The target is the 50S ribosomal protein L30e from a DPANN-group archaeon. The site, addressed here by a nanobody, is an exposed strand with its neighboring helices and loops.

Target sequence: MAKKVEIGKEVTEIKKAIEVGKIVIGTQRTLKSLKLGRLKKIFLANNCPQRTKDDIEYYSKIANVEVVNLEEPNEELGTICKKQFSISVLSIPKEE

Starting nanobody: QVQLVESGGGLVQAGGSLRLSCAASGSISRLYIMGWYRQAPGKQRELVAAIDFDGDTAYADSVKGRFTISRGNAKNTVYLQMNSLSVEDTAVYYCAASRRYLPGRMRLEEAYDYWGQGTQVTVSS

Folding the sequences together gives this model.
């Protein structure tokens, strides 16, 4: 018997970050911020390209940063962020 | 949704070996952490072993040197090789997995998003 997973816990967190302007959108910006030690959490779309996942995962383990594989595809993340393009990577900076 | 199905449980004589398998199926994101928990009658569920996407492992002290966790090639299957079994290893063994990579938290039960139904392991003397 499968229980429904509560929909949108991660999406709710992303939407909150968008509302307060504390969201980093995109692979390049996320990798730059990650290497600078400025991130606390990273979200990957379920269809994020494998090379991008590998890069993010590598640096996230070194930097001790949480990574979440979302159930949503990059098209849905674009919609959530109100962008006209697909988004494979989102991140939340540390609160400084 | 991810579903976890355990297999390989059963009755085994003390000193013997068993190999448990767990396969993840369904609509699959990458599972960053997979592991095994066990629960004996009247006891709390406890970690047995866990493995992350890089192959780093964690083991309960009570099973170190006797049990080995590994992942299959597709990374959505996890195995537990159990050697030198004793009566104290008798329990229901549960497969667990997470879509989240939480650094340093493979031992935390709340880090696991998905749980199997369990497979009985019984060790007789």
């Amino acid at each position: 018997m499968a229980k429904k997973v509560e929909i949108g816990k991660e999406v709710t967190e992303i939407k909150k970050a968008i509302e307060v302007g504390k969201i980093v959108i995109g692979t390049q910006r996320t990798l730059k911020s990650l290497k600078l030690g400025r991130l606390k959490k990273i979200f990957l779309a379920n269809n994020c390209p494998q090379r991008t996942k590998d890069d993010i995962e590598y640096y996230s383990k070194i930097a001790n940063v949480e990574v979440v594989n979302l159930e949503e595809p990059n098209e849905e993340l674009g919609t959530i962020c109100k962008k006209q393009f697909s988004i494979s990577v989102l991140s939340i900076p540390k609160e400084e | 949704q991810v579903q976890l199905v355990e297999s390989g449980g059963g009755l085994v004589q003390a000193g013997g070996s068993l190999r448990l398998s767990c396969a993840a199926s369904g609509s699959i994101s990458r599972l960053y952490i997979m592991g095994w928990y066990r629960q004996a009658p009247g006891k709390q569920r406890e970690l047995v072993a866990a493995i992350d996407f890089d192959g780093d492992t964690a083991y309960a002290d009570s099973v170190k040197g006797r049990f080995t966790i590994s992942r299959g090639n597709a990374k959505n299957t996890v195995y537990l090789q159990m050697n030198s079994l004793s009566v104290e290893d008798t329990a229901v063994y549960y497969c667990a997995a997470s879509r989240r990579y939480l650094p340093g938290r493979m031992r935390l039960e709340e880090a696991y998003d998905y749980w199997g139904q369990g497979t009985q392991v019984t060790v007789s003397s």

All structures and outcomes below are a model's predictions, unverified by experiment. Numbering is sequential along each chain, not by an antibody scheme.

Initially, the binder's CDR3 pairs its backbone with target Val67 and Asn69 and reaches Glu10 and Glu71. CDR1 lies against target Glu57, while CDR2 aspartates meet target Lys61. Each round mutates the best design so far, called the parent.

Round 1 tries Y101K in CDR3, where the tyrosine rests against target Lys61 and shares a backbone hydrogen bond with Val67. The variant shows greatly reduced predicted binding. The model cannot place it reliably, perhaps because the mutation removes the ring and brings a positive charge toward Lys61.

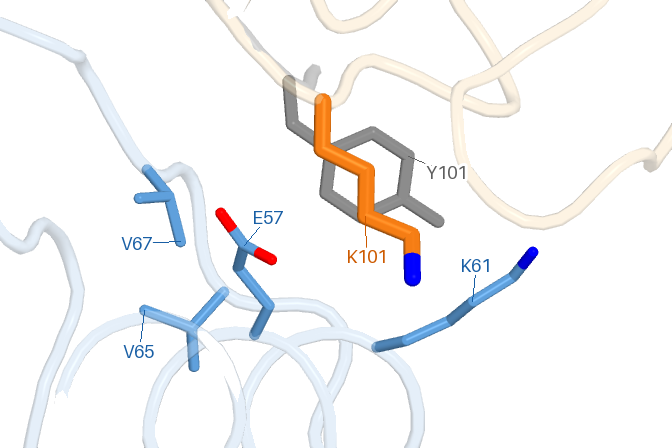
Y101K overlaid on the parent's pose, with the old side chain gray, the new one orange, and target residues, including Lys61 and Val67, blue. Only one of the repeated predictions is pictured each time, with dashes for its possible hydrogen bonds; the description keeps to bonds found in a majority of the models.

Round 2 trims the same tyrosine to a methyl group with Y101A. This probably impairs binding severely, and no dependable pose emerges. Alanine adds no charge and can still make backbone bonds, so the ring itself seems to matter.

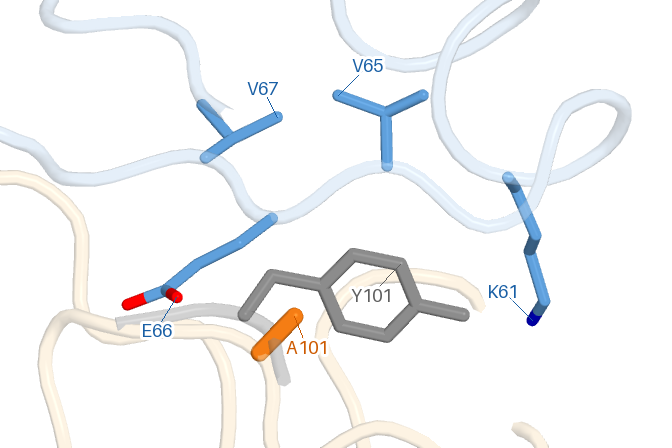
Y101A overlaid on the parent's pose, beside target Lys61 and Val67.

Round 3 tests Y32H in CDR1. This tyrosine hydrogen-bonds to target Glu57 and Asn69 and lies against both, as well as Val67. Next to the parent, the variant is predicted to bind far worse. Its placement is uncertain; the smaller histidine may be unable to span those partners.

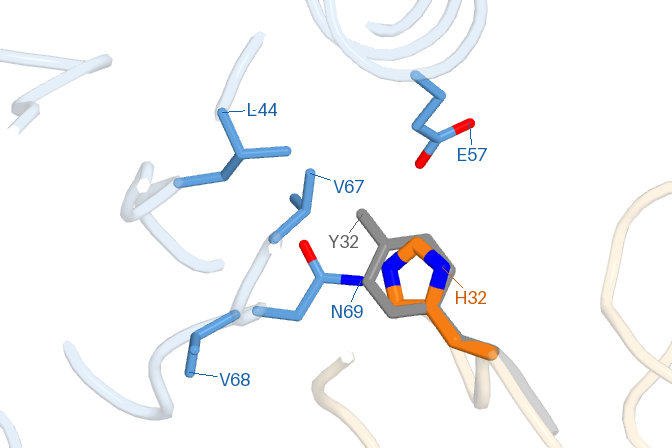
Y32H overlaid on the parent's pose, near target Glu57, Val67 and Asn69.

Round 4 brings R100W to a CDR3 arginine that forms a salt bridge with target Glu10 and leans on Val68. In the model, the variant falls far short of the parent. It finds no convincing pose, plausibly because tryptophan offers bulk without a positive charge.

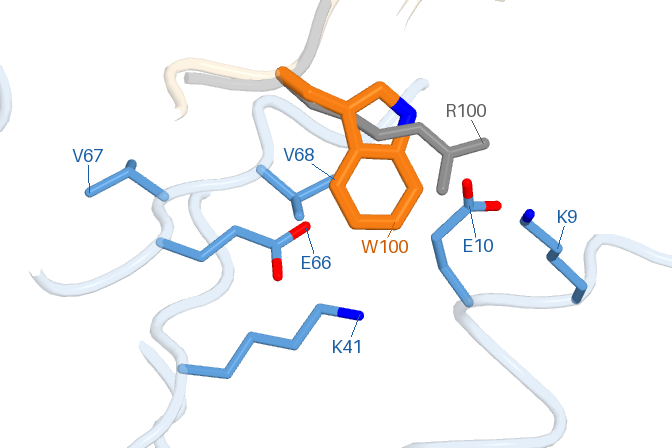
R100W with target Glu10, Glu66 and Val68.

Round 5 makes R30S in CDR1. The arginine forms salt bridges with target Asp54 and Glu57, and its backbone hydrogen-bonds to Asn69. The variant is a stronger predicted binder and becomes the parent. Serine keeps only the backbone bond, suggesting that these salt bridges do not repay the cost of immobilizing and desolvating a long side chain.

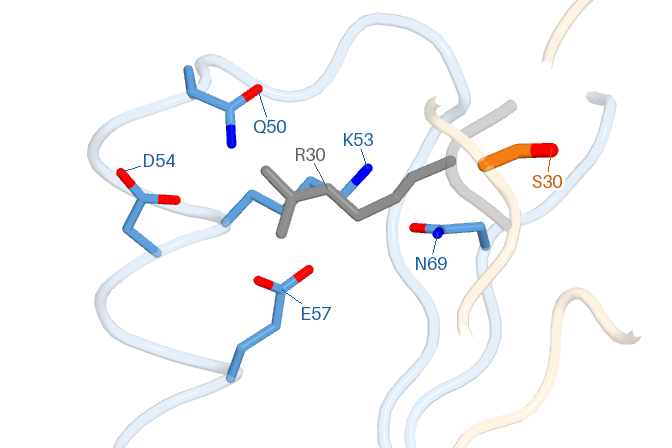
R30S with target Asp54, Glu57 and Asn69.

Round 6 reverses a charge with R100D. In this parent, the arginine pairs with target Glu10 and Glu66 and touches Val68, but also sits near the positive Lys9 and Lys41. The variant shows sharply reduced computed binding and has no reliable pose. Repulsion from the glutamates likely outweighs any attraction to the lysines.

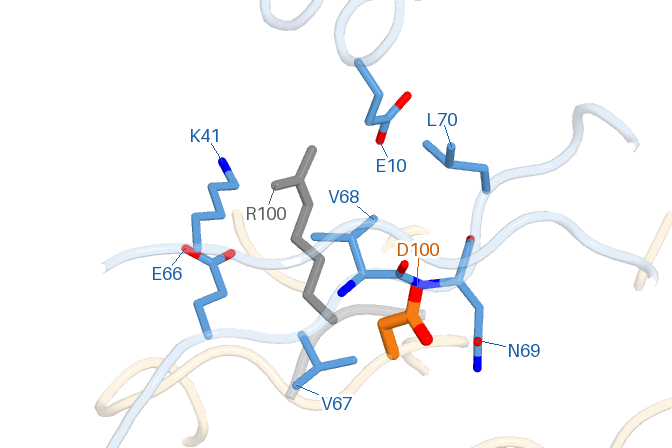
R100D overlaid on the parent's pose, among target Glu10, Lys41 and Glu66.

Round 7, D113S, removes a CDR3 negative charge lying near target Glu10. This probably weakens binding greatly, and the model settles on no clear arrangement. The contacts do not explain the loss, though the aspartate might help shape the loop.

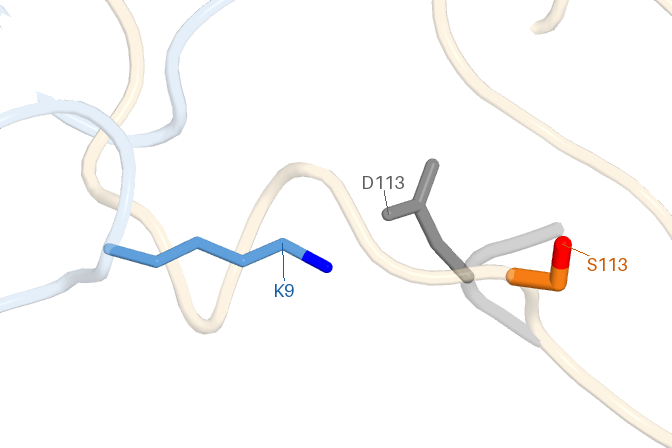
D113S overlaid on the parent's pose, with target Lys9.

Round 8 tries Y32R, replacing the ring that covers target Glu57, Val67 and Asn69 and still hydrogen-bonds to Glu57. Compared with the parent, the variant is expected to bind far worse. It cannot be positioned with confidence, which suggests that a charge complementary to Glu57 is no substitute for tyrosine's fit.

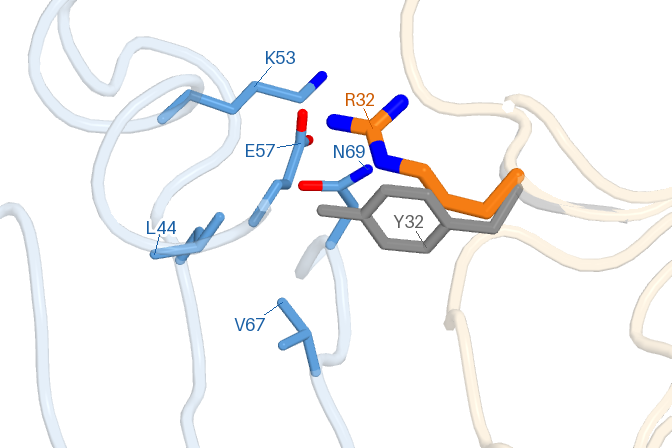
Y32R overlaid on the parent's pose, near target Glu57, Val67 and Asn69.

Round 9 introduces A111I at a CDR3 alanine with no lasting target contact. The variant trails the parent badly in predicted binding. Its pose is unresolved and the contacts offer no reason, although a branched hydrophobic side chain might disturb the loop.

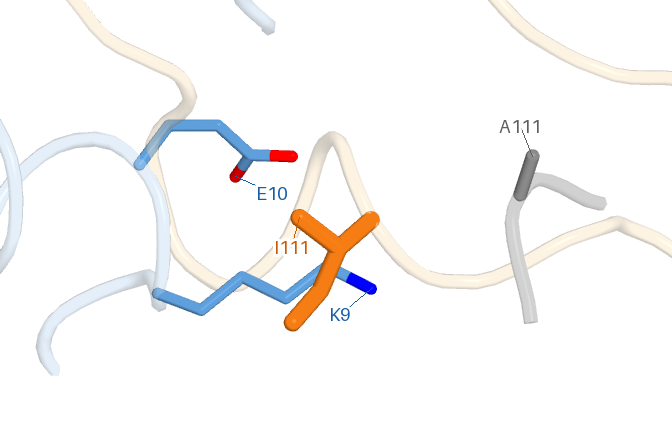
A111I overlaid on the parent's pose, with target Lys9 and Glu10.

Round 10 gives that same alanine a charge with A111E. This variant is a stronger modelled binder than the parent and is carried forward. The glutamate makes no persistent contact either, so the benefit may be indirect, through loop shape or overall charge.

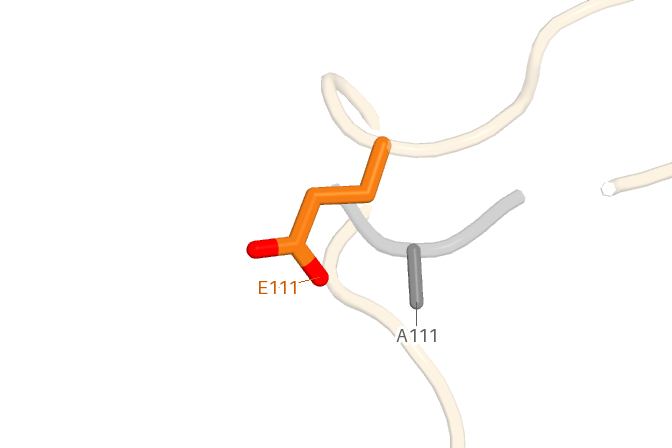
A111E, with no target residue close enough to draw.

Round 11 tests S29D in CDR1, where the serine backbone hydrogen-bonds to target Lys53. The variant shows essentially unchanged predicted binding, so the serine stays. Aspartate only grazes target Lys53 and Asn69, apparently gaining no useful charge pairing.

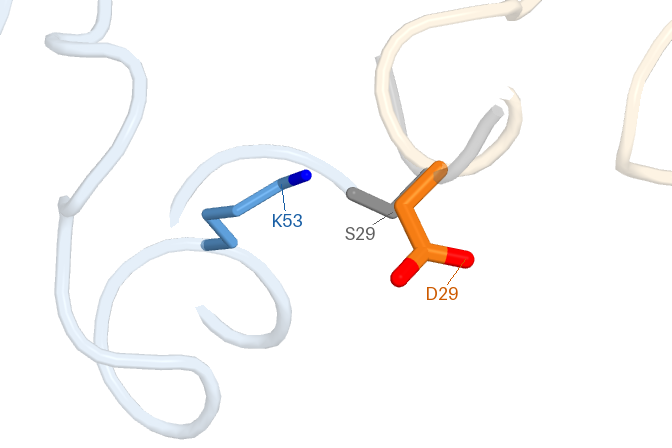
S29D with target Lys53.

Round 12 makes R100Y at the arginine that pairs with target Glu10 and touches Val68, close to Lys9. The mutation probably damages binding severely. No trustworthy pose results, and as with tryptophan, a ring seems unable to stand in for the salt bridge.

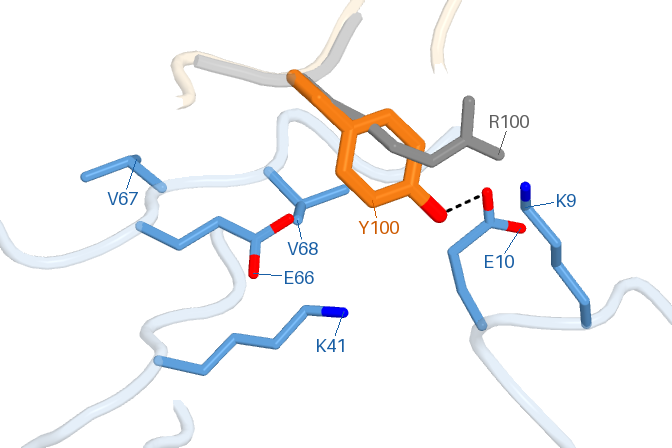
R100Y with target Lys9, Glu10 and Val68.

Round 13 tries L108D at a CDR3 leucine that has no consistent target partner. The variant is predicted to bind better than the parent and replaces it, retaining R30S and A111E. Aspartate also stays clear of the target, so contacts do not account for the gain. A polar residue may simply suit this stretch of loop.

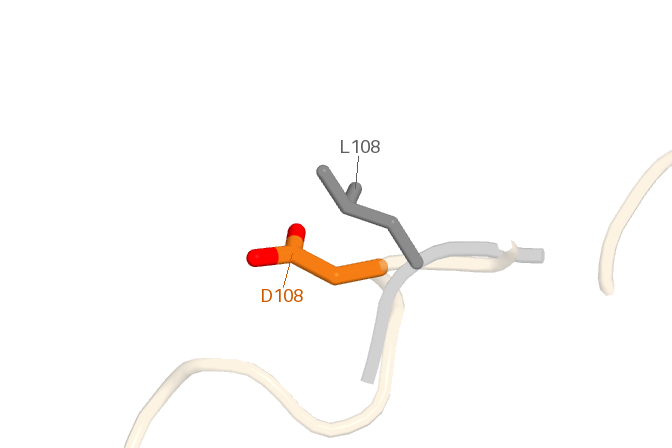
L108D, with no target residue close enough to draw.

Round 14 makes P103W in CDR3, where proline nestles against target Asn64 and Val65. In the model, the variant underperforms the parent. Tryptophan lies against target Lys61 instead, while binder Leu102 picks up Asn64, and binder Arg100 presses on Glu10 and nears the like-charged Lys41. These shifts apparently fail to compensate for proline's fit and rigidity.

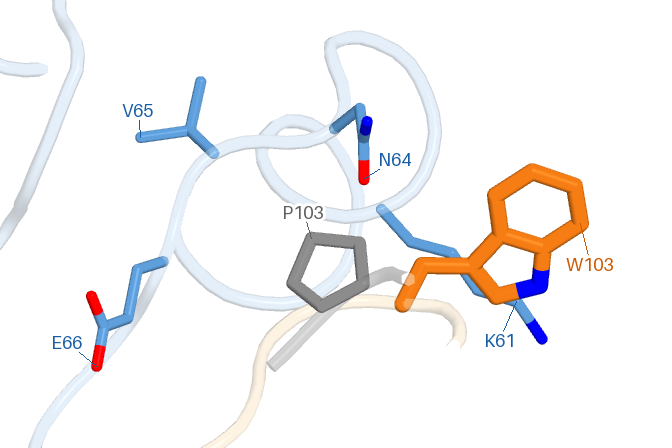
P103W with target Lys61, Asn64 and Val65.

Round 15 tests Y32K at the tyrosine that bonds to target Glu57 and covers Val67 and Asn69. The variant is a far weaker predicted binder than the parent and lacks a credible pose. Together with histidine and arginine, lysine points to a need for tyrosine's ring, its hydroxyl, or both.

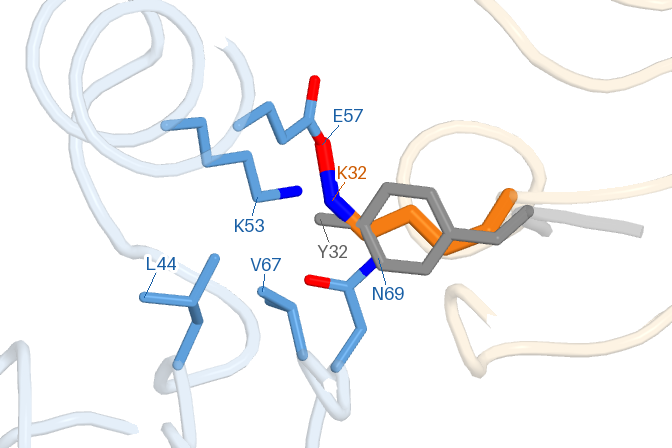
Y32K with target Glu57, Val67 and Asn69.

Round 16, R100I, puts a hydrophobic residue in place of the arginine that engages target Glu10 and Val68. The variant shows much poorer computed binding. Isoleucine touches target Glu66 and Val68 but loses the salt bridge. Every replacement tried here removes the positive charge, making that the likeliest shared cause.

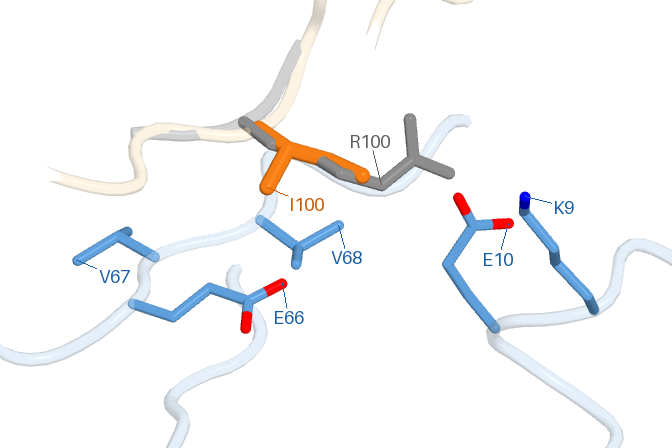
R100I with target Glu10, Glu66 and Val68.

Round 17 makes R99V in CDR3. The arginine forms a salt bridge with target Glu10, lies along Asn69 and Glu71, and bonds to the Asn69 backbone through both its own backbone and its side chain. The mutation probably impairs binding greatly. Valine retains only the bond between backbones, so the long, charged side chain appears to supply much of the grip.

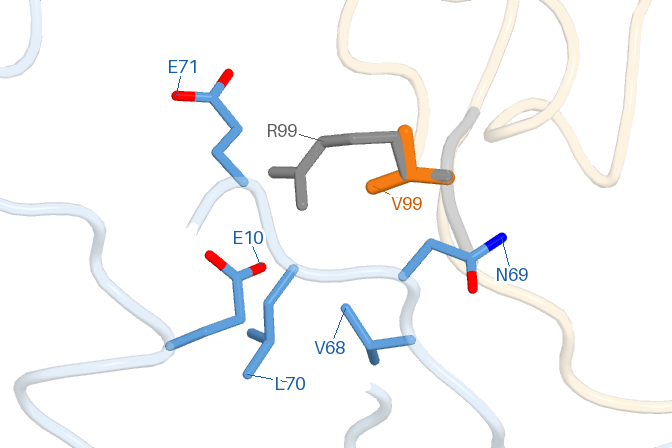
R99V with target Glu10, Asn69 and Glu71.

Round 18, E110D, shortens a CDR3 glutamate that just brushes target Lys9. Next to the parent, the variant is expected to bind about equally well, and it is not kept. Aspartate has no stable contact, suggesting that the original one contributes little.

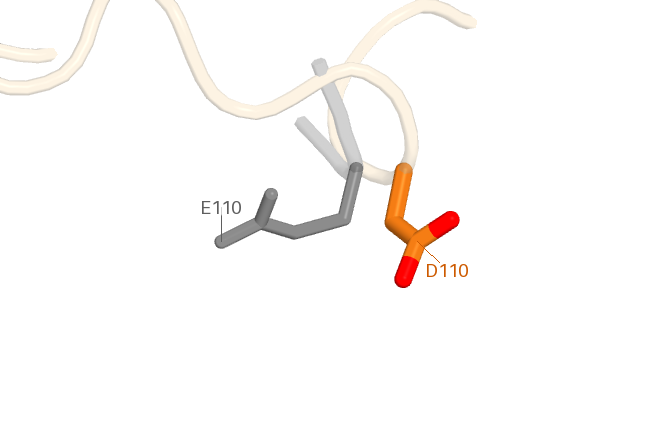
E110D, with no target residue close enough to draw.

The best design overall carries R30S, A111E and L108D. It is predicted to bind far better than the starting nanobody, with moderate confidence in the modelled interface.

Its sequence: QVQLVESGGGLVQAGGSLRLSCAASGSISSLYIMGWYRQAPGKQRELVAAIDFDGDTAYADSVKGRFTISRGNAKNTVYLQMNSLSVEDTAVYYCAASRRYLPGRMRDEEEYDYWGQGTQVTVSS

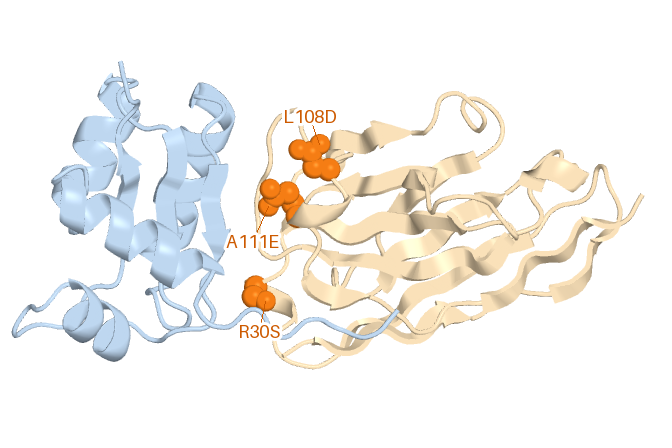
The whole final complex, with the target pale blue, the binder pale orange, and the side chains changed by R30S, L108D and A111E as orange spheres.

For this target, the predictions favor a binder that pairs its backbone with target Val67 and Asn69 and supports that pairing with specific side chains. Binder positions 99 and 100 want arginines that reach target Glu10. Position 101 wants tyrosine against target Lys61, position 32 tyrosine across target Glu57, Val67 and Asn69, and position 103 proline beside target Asn64 and Val65. Binder Phe53, Asp54, Leu102, Arg105 and Tyr114 also make contacts, but are untested.

Around this core, the model prefers a small serine at binder position 30 and acidic residues at 108 and 111, even though Glu111 ends up near target Glu66. It disfavors removing either CDR3 anchor's positive charge, trading the two core tyrosines for smaller or basic residues, placing tryptophan at 103 or isoleucine at 111, and replacing binder Asp113 with serine merely because it lies near a like charge.